The target is a bacterial GIY-YIG nuclease family protein, or one domain of it: MKYVYFLQSLTAPNQRYIGMTEDLEARLQTHNAGGSPHTSKYRPWKVVVHFCFHDDQRAIEFERYLKSGSGHAFAKKRLW

The starting binder is a nanobody: QVQLQESGGGLVQAGGSLRVSCAASGRTSRIGIMAWFRQAPGKEREFLAAMVDRDAMAYGDSVRGRFTISRDYAKNSVDLQLDGLRPEDTAVYYCAAFRTPFPSRYASEVDYWGQGTQVTVSS

Modelled complex:
């Protein structure tokens, strides 16, 4: 099971982050403990929405889409 | 016309479980994705989960790890299993459908709504 997850900062709600992991709860703990330089400044974070994929390749493709211009626009409109 | 019919709501004690089900009828070829929302008293409709495709699901913030969306092929329904229920889960649970192949967290983006099923969790 692979997760693509969407974070929103509780202290700065306009700060957002997209990640991918096999263990969502452990990864969120790492973000909130300051273990990631991309997210440490605006701790704590919450997971606003997450996608579960049984197929790892599908999750990788989805994350790549979200990093594209059209995927980013989709995420801003519908998910955050 | 697309019609969505929810079932499975009811009264349950805190810590209990329920399964709510949604059947679609009519022009179901217009449906891209089916999803569940809920509306607690005095609150706006809140996204819970969507069946993105056969092997992919999406989940909202407040129910992470407690609710599970699935397709029941025997009943031909999209179900939401509600586990670890708490009094704050008391709400009307709505089946929703999007015409697009992508979900939205926002109720304003839903194309078709069911009538809702009441879930009440006693303390």
């Amino acid at each position: 099971m692979k997760y693509v997850y969407f974070l929103q900062s509780l202290t700065a709600p306009n700060q957002r982050y997209i990640g991918m992991t096999e263990d969502l709860e452990a990864r969120l703990q790492t973000h909130n403990a300051g273990g990631s330089p991309h997210t440490s400044k605006y701790r704590p974070w919450k997971v606003v929405v997450h996608f579960c994929f049984h197929d790892d390749q599908r999750a990788i493709e989805f994350e790549r889409y979200l990093k594209s211009g059209s995927g980013h626009a989709f995420a801003k409109k519908r998910l955050w | 016309q697309v019609q969505l019919q929810e079932s499975g709501g009811g009264l349950v004690q805190a810590g209990g479980s329920l399964r709510v089900s949604c059947a679609a009828s009519g022009r179901t070829s217009r449906i891209g994705i089916m999803a569940w929302f809920r509306q607690a008293p005095g609150k706006e409709r809140e996204f819970l989960a969507a069946m993105v495709d056969r092997d992919a699901m999406a989940y909202g913030d407040s129910v992470r790890g407690r609710f599970t969306i699935s397709r029941d092929y025997a009943k031909n329904s999209v179900d939401l299993q509600l586990d670890g229920l708490r009094p704050e889960d008391t709400a009307v649970y709505y089946c929703a459908a999007f015409r697009t192949p992508f979900p939205s967290r926002y109720a304003s983006e839903v194309d078709y709504w069911g009538q809702g099923t009441q879930v009440t969790v006693s303390s």

The binder's CDR2 loop and adjoining framework pair with the backbone of the target's Lys46–Phe53 strand. CDR3 reaches target Phe51 and the chain's end around Arg78. Numbering is sequential along each chain, and all substitutions are in the binder. Structures and binding outcomes alike are model predictions, so experiments might show otherwise. Each variant is built on and compared with the baseline, the best design so far.

How does the p.Ala56Phe variant compare with the baseline? It is predicted to bind more weakly. Alanine rests against target Phe53, while phenylalanine also reaches target Phe51, Arg58 and Phe62. Binder Val52 loses touch with Phe51. The rigid ring may fit awkwardly despite its wider reach.

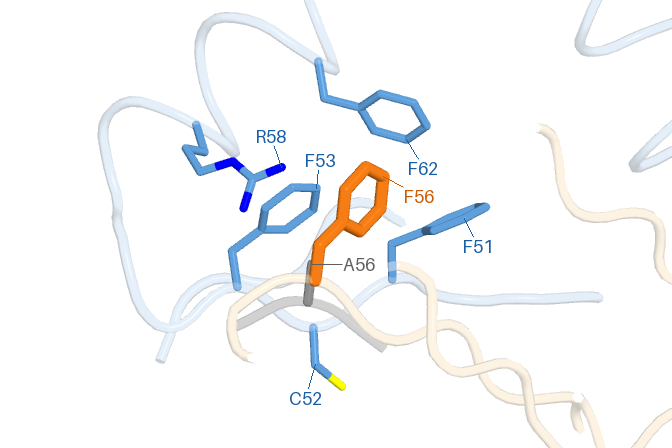
Substitution p.Ala56Phe, with the old side chain gray, the new one orange, and target residues including Phe51, Phe53, Arg58 and Phe62 blue. The close-ups each come from a single predicted structure, whose polar contacts are dashed; the text counts only contacts that most of the models share.

Does p.Pro103Ser improve recognition of the target? No, predicted recognition worsens sharply. Proline lies against target Phe51, and the serine variant cannot be placed reliably. Proline's compact nonpolar ring probably both suits that aromatic surface and shapes CDR3.

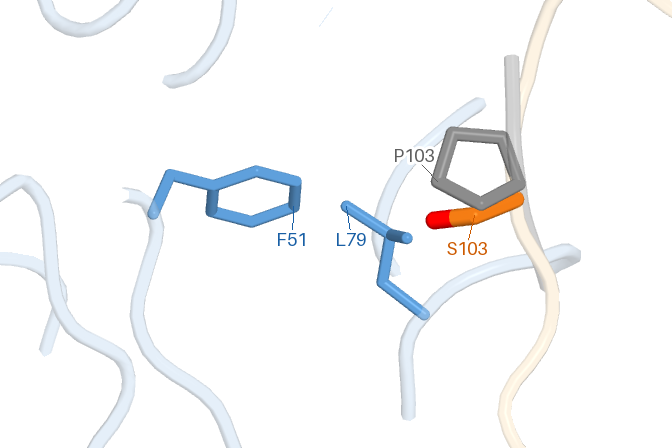
Substitution p.Pro103Ser near target Phe51 and Leu79.

Do p.Ala56Tyr and p.Glu109Pro together strengthen binding? No, predicted binding gets much weaker. In the baseline, Ala56 touches target Phe53 and Glu109 forms a salt bridge with target Arg78. The variant yields no trustworthy arrangement, so contacts cannot show whether the bulky ring, the proline or both are responsible.

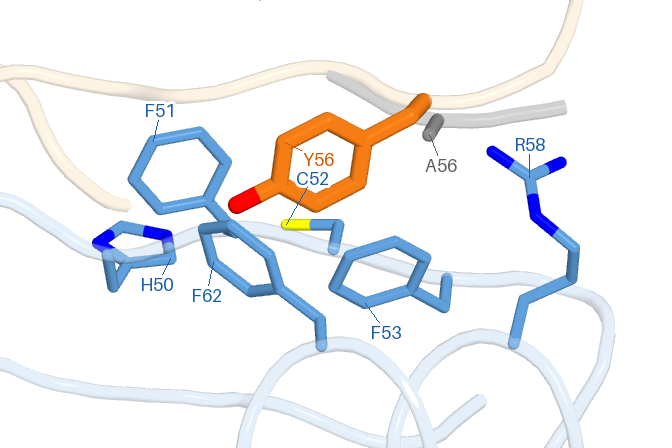
Substitution p.Ala56Tyr, overlaid on the baseline's pose, near target Phe51, Phe53, Arg58 and Phe62.

Do p.Asp55Asn and p.Phe98Tyr compromise binding? No, the variant roughly matches the baseline in the prediction and is not kept. Asparagine retains aspartate's backbone hydrogen bond and packing with target His54, neither of which requires a charge. Binder Phe98 only grazes target Arg78, and tyrosine finds no lasting partner.

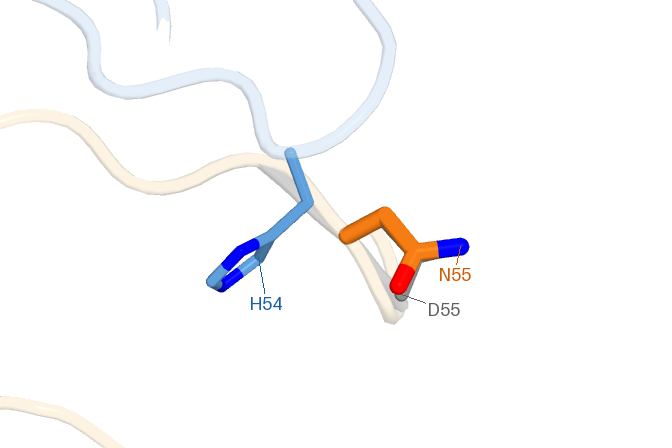
Substitution p.Asp55Asn beside target His54.

How does the p.Tyr59Ser variant fare against the baseline? Its modelled binding is weaker. Serine keeps the backbone hydrogen bond and packing with target His50 but loses tyrosine's contact with target Cys52. Binder Asp55 also stops resting against target His54. The large ring seems to help by covering the strand.

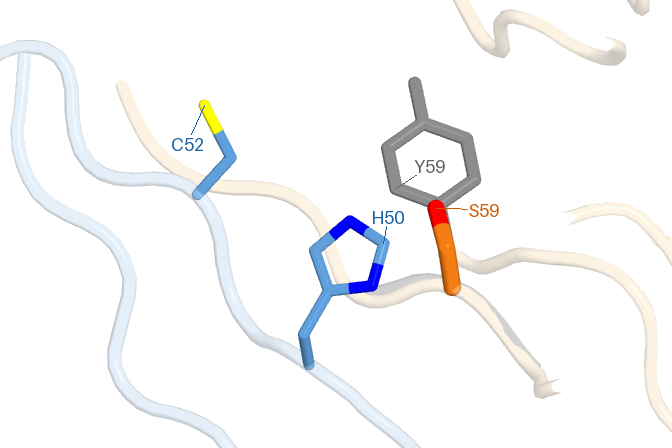
Substitution p.Tyr59Ser beside target His50 and Cys52.

Does p.Thr100Ser confer better recognition? No, predicted recognition is essentially unaffected, and threonine stays. Both side chains merely brush target Arg78, so threonine's extra methyl group appears to contribute little.

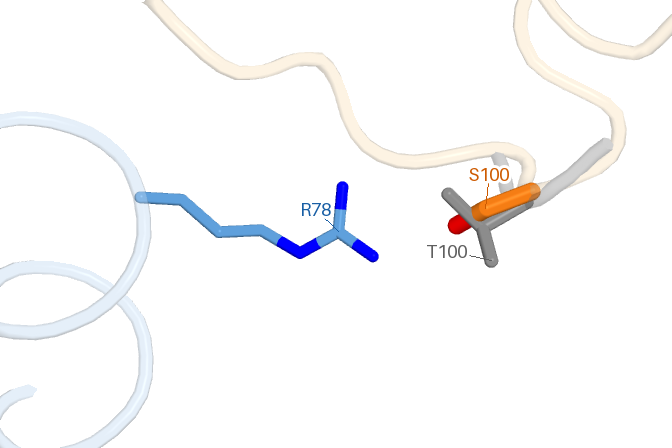
Substitution p.Thr100Ser near target Arg78.

Does p.Asp53Asn strengthen binding? No, computed binding stays about the same, and the baseline stands. Aspartate forms a salt bridge with target Arg58, whereas neutral asparagine makes no stable contact. The bridge may barely repay the cost of drawing its charges out of water.

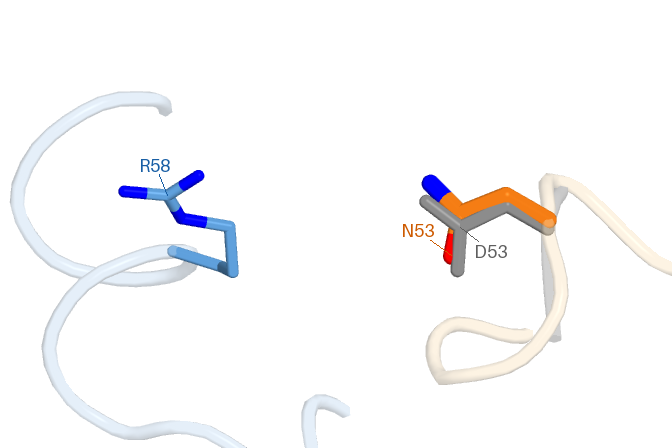
Substitution p.Asp53Asn near target Arg58.

Do p.Met57Val and p.Tyr59His compromise binding? Yes, the predicted loss is large. Their backbone hydrogen bonds to target Cys52 and His50 survive, but histidine lacks tyrosine's packing against Cys52, and binder Asp55 no longer leans on target His54. The smaller ring may cover the strand less well, though valine could share the blame.

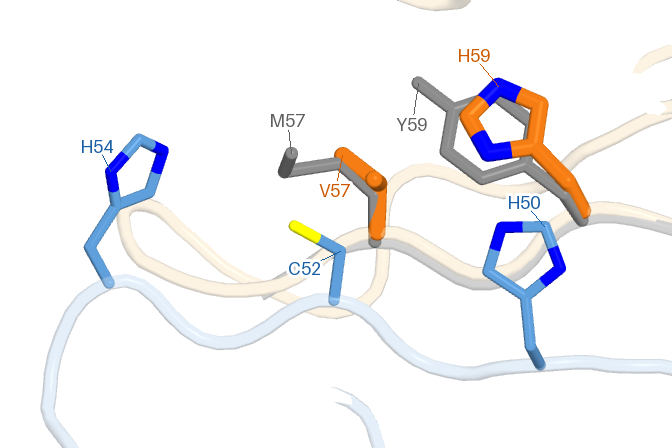
Substitutions p.Met57Val and p.Tyr59His along target His50, Cys52 and His54.

How does p.Met57Ile alone compare with the baseline? It is expected to bind more weakly. The backbone bond to target Cys52 remains, while binder Asp55 trades packing against target His54 for a salt bridge with target Arg58. Isoleucine, like valine, branches close to the backbone and may nudge the neighbouring loop out of position.

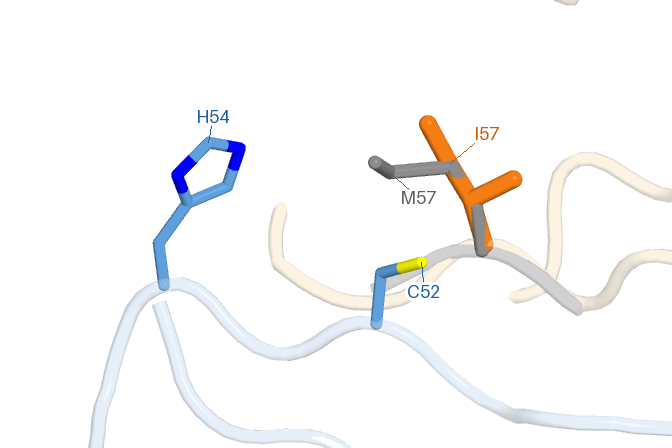
Substitution p.Met57Ile near target Cys52 and His54.

Does p.Tyr106His improve recognition? Yes, predicted recognition improves, and this variant becomes the baseline. Tyrosine lies against target Arg78 and Trp80 and hydrogen-bonds to the Trp80 backbone. Histidine keeps only the Arg78 contact, while binder Arg105 now bonds to that backbone. The smaller ring may let CDR3 settle more comfortably around the target's end.

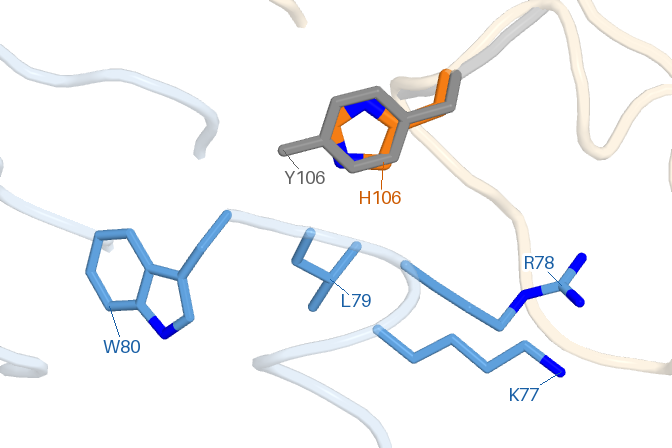
Substitution p.Tyr106His beside target Lys77, Arg78, Leu79 and Trp80.

Do p.Asp55Ser and p.Tyr59Gly strengthen binding? No, modelled binding gets far weaker. The two positions lose their backbone bonds and packing with target His54 and His50, respectively, and binder Asp61 lets go of target Val48. Binder His106 gains a bond to the target's Trp80 backbone, but the strand pairing largely unravels. Glycine's flexibility may contribute, although the substitutions are not separated here.

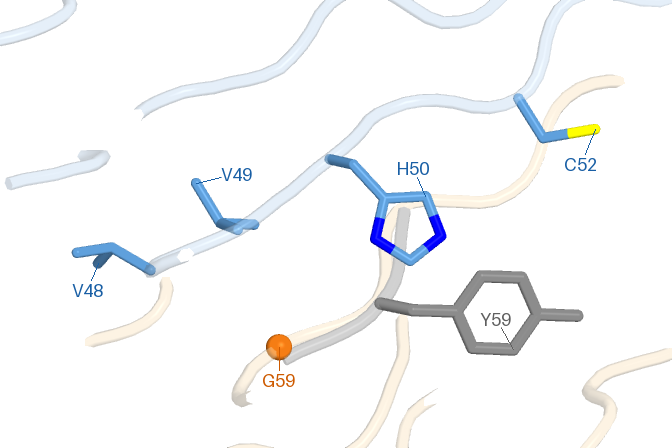
Substitution p.Tyr59Gly along target Val48, Val49, His50 and Cys52.

Does p.Ser104Val compromise binding? Yes, severely, according to the prediction. Valine still touches target Arg78 but has no hydroxyl to reproduce serine's hydrogen bond to its backbone. Binder Arg105 also loses its backbone bond to Arg78, suggesting that the small polar serine holds this stretch in register.

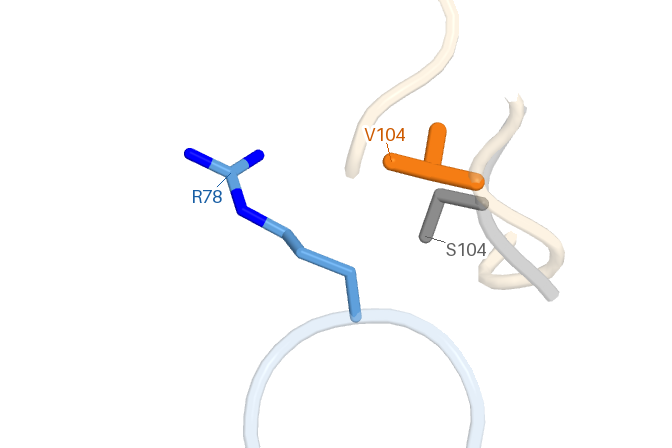
Substitution p.Ser104Val beside target Arg78.

How does a variant with p.Pro103Phe and p.Glu109Asp compare with the baseline? It is predicted to bind far more weakly. Phenylalanine keeps proline's contact with target Phe51 and adds target Leu79, while the shorter aspartate loses glutamate's salt bridge to target Arg78. Either a less constrained loop or the missing bridge could explain the result.

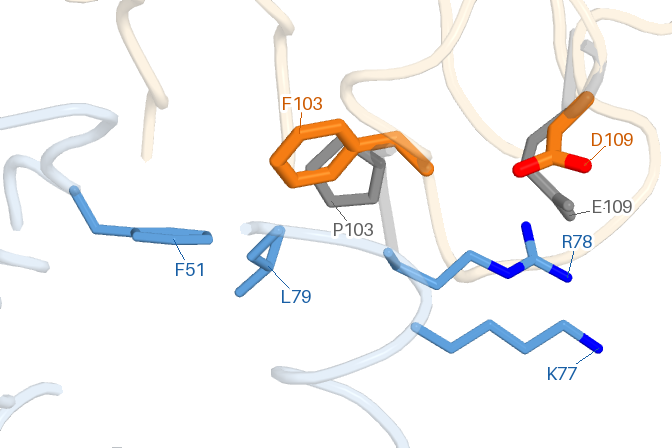
Substitutions p.Pro103Phe and p.Glu109Asp near target Phe51, Arg78 and Leu79.

Do p.Phe98Tyr and p.Ser104Leu confer better recognition? No, computed recognition is much worse. Position 98 gives up only a glancing contact with target Arg78. Leucine rests on target Phe51 instead of Arg78, and the bonds from binder positions 104 and 105 to the Arg78 backbone disappear. The resemblance to p.Ser104Val makes leucine the likelier cause, without proving it.

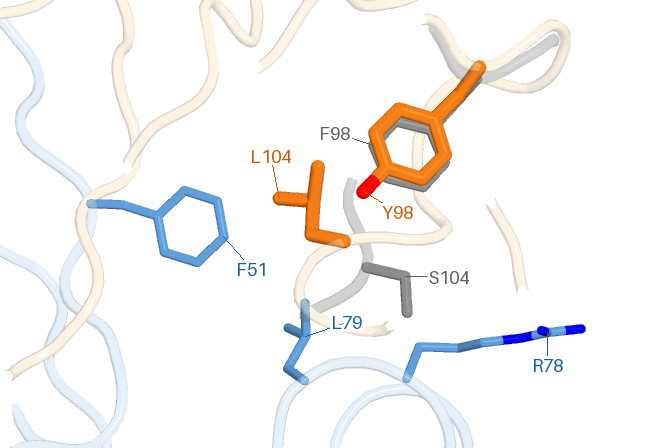
Substitutions p.Phe98Tyr and p.Ser104Leu near target Phe51, Arg78 and Leu79.

Does p.Asp53Ala strengthen binding? No, predicted binding stays about the same, and aspartate is retained. Like asparagine, alanine gives up the salt bridge to target Arg58 without a lasting replacement. Together, these variants suggest that the bridge is dispensable.

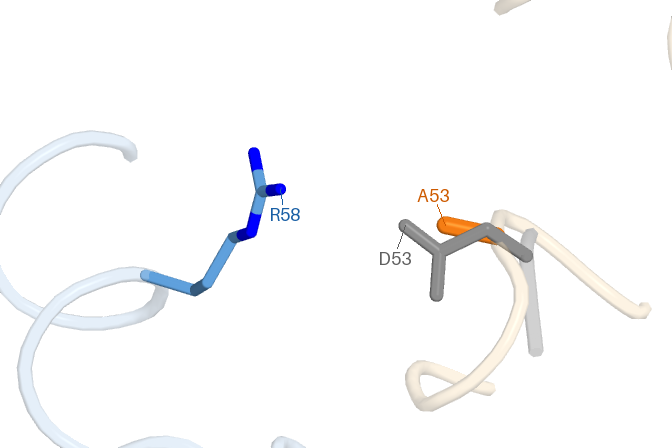
Substitution p.Asp53Ala near target Arg58.

Do p.Met57Tyr and p.Ala58His compromise binding? Yes, modelled binding suffers greatly. In the baseline, Met57 pairs with the backbone of target Cys52 and Ala58 sits against target Phe51. The new rings might crowd this closely paired segment, but the variant's position is too uncertain to tell.

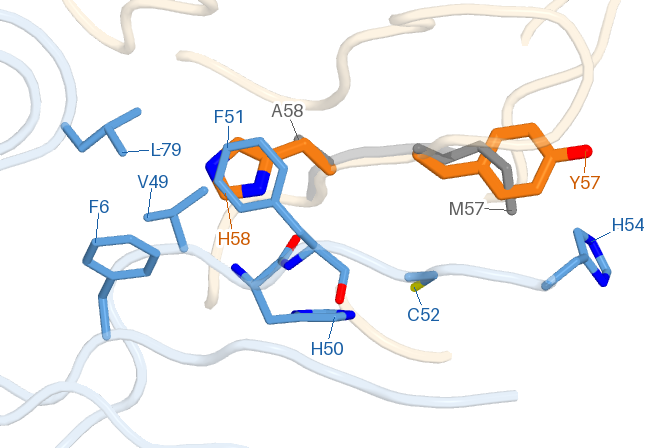
Substitutions p.Met57Tyr and p.Ala58His, overlaid on the baseline's pose, near target His50, Phe51 and Cys52.

Do p.Ser104Phe and p.Glu109Ala strengthen binding? No, it is expected to be far weaker. Phenylalanine touches target Arg78 without serine's hydrogen bond, alanine cannot form glutamate's salt bridge, and binder His106 loses its contact with Arg78. All these losses involve the same target residue, though each substitution's share is unknown.

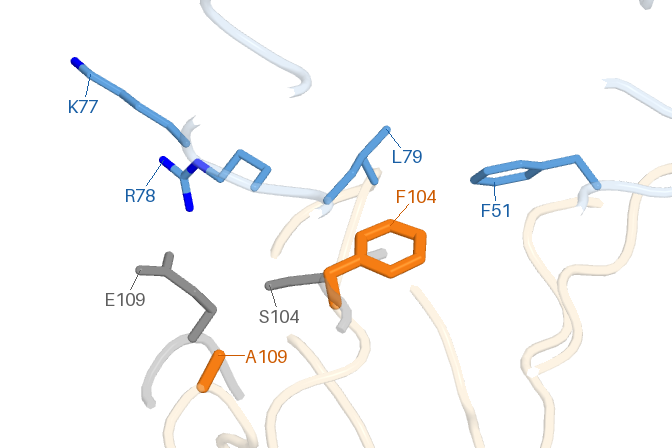
Substitutions p.Ser104Phe and p.Glu109Ala near target Phe51, Lys77, Arg78 and Leu79.

Do p.Ala56Met and p.Phe102Leu compromise binding? No, they are a predicted improvement, and both are kept. Methionine extends alanine's contact with target Phe53 to Phe51, Arg58 and Phe62. Leucine keeps phenylalanine's contact with target Phe74, exchanges target Phe62 for Tyr65, and hydrogen-bonds through its backbone to target Arg78. Meanwhile, binder Val52 loses touch with target Phe51, and binder Arg105 with target Val48 and Val49.

Methionine reaches the same residues as the unfavorable phenylalanine at position 56, so its flexibility may give a better fit among the target's rings. The gain could equally come from leucine, since neither substitution is tried alone.

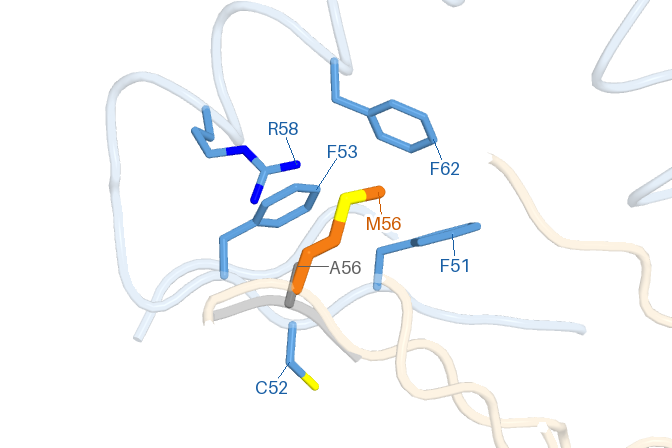
Substitution p.Ala56Met among target Phe51, Phe53, Arg58 and Phe62.

The best design overall carries p.Ala56Met, p.Phe102Leu and p.Tyr106His. It has a confidently modelled interface and is predicted to bind far better than the starting nanobody.

Its sequence is: QVQLQESGGGLVQAGGSLRVSCAASGRTSRIGIMAWFRQAPGKEREFLAAMVDRDMMAYGDSVRGRFTISRDYAKNSVDLQLDGLRPEDTAVYYCAAFRTPLPSRHASEVDYWGQGTQVTVSS

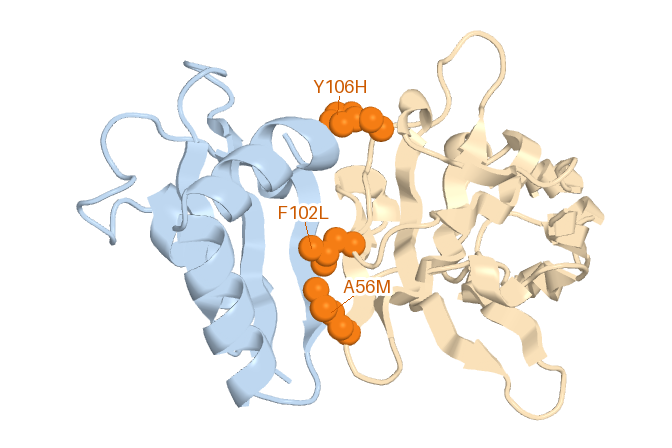
The whole final complex, with the target pale blue, the binder pale orange, and the side chains that differ from the start as orange spheres.

Against this target, the predictions favor a binder that both pairs with the strand and grips the chain's end. Along the strand, binder positions 55, 57, 59 and 61 make backbone bonds to target His54, Cys52, His50 and Val48. Side chains still matter there: unbranched methionine is preferred at 57 and the large tyrosine ring at 59. Around target Arg78, the predictions favor a small, hydrogen-bonding serine at binder position 104 and histidine over tyrosine at 106, with proline at 103 against target Phe51. For the target's aromatic surface, they favor nonpolar methionine at 56 and leucine at 102, taken as a pair.

The predictions argue against aromatic rings at binder position 56, branching near the backbone at 57, smaller residues at 59, replacing Pro103, and hydrophobic residues at 104. Keeping binder Ala58 small and retaining Glu109 is prudent, though both are changed only in combinations, and the Glu109 salt bridge is not among the final design's contacts. Binder position 53 tolerates losing its charge, and conservative changes at 55, 98 and 100 make little predicted difference.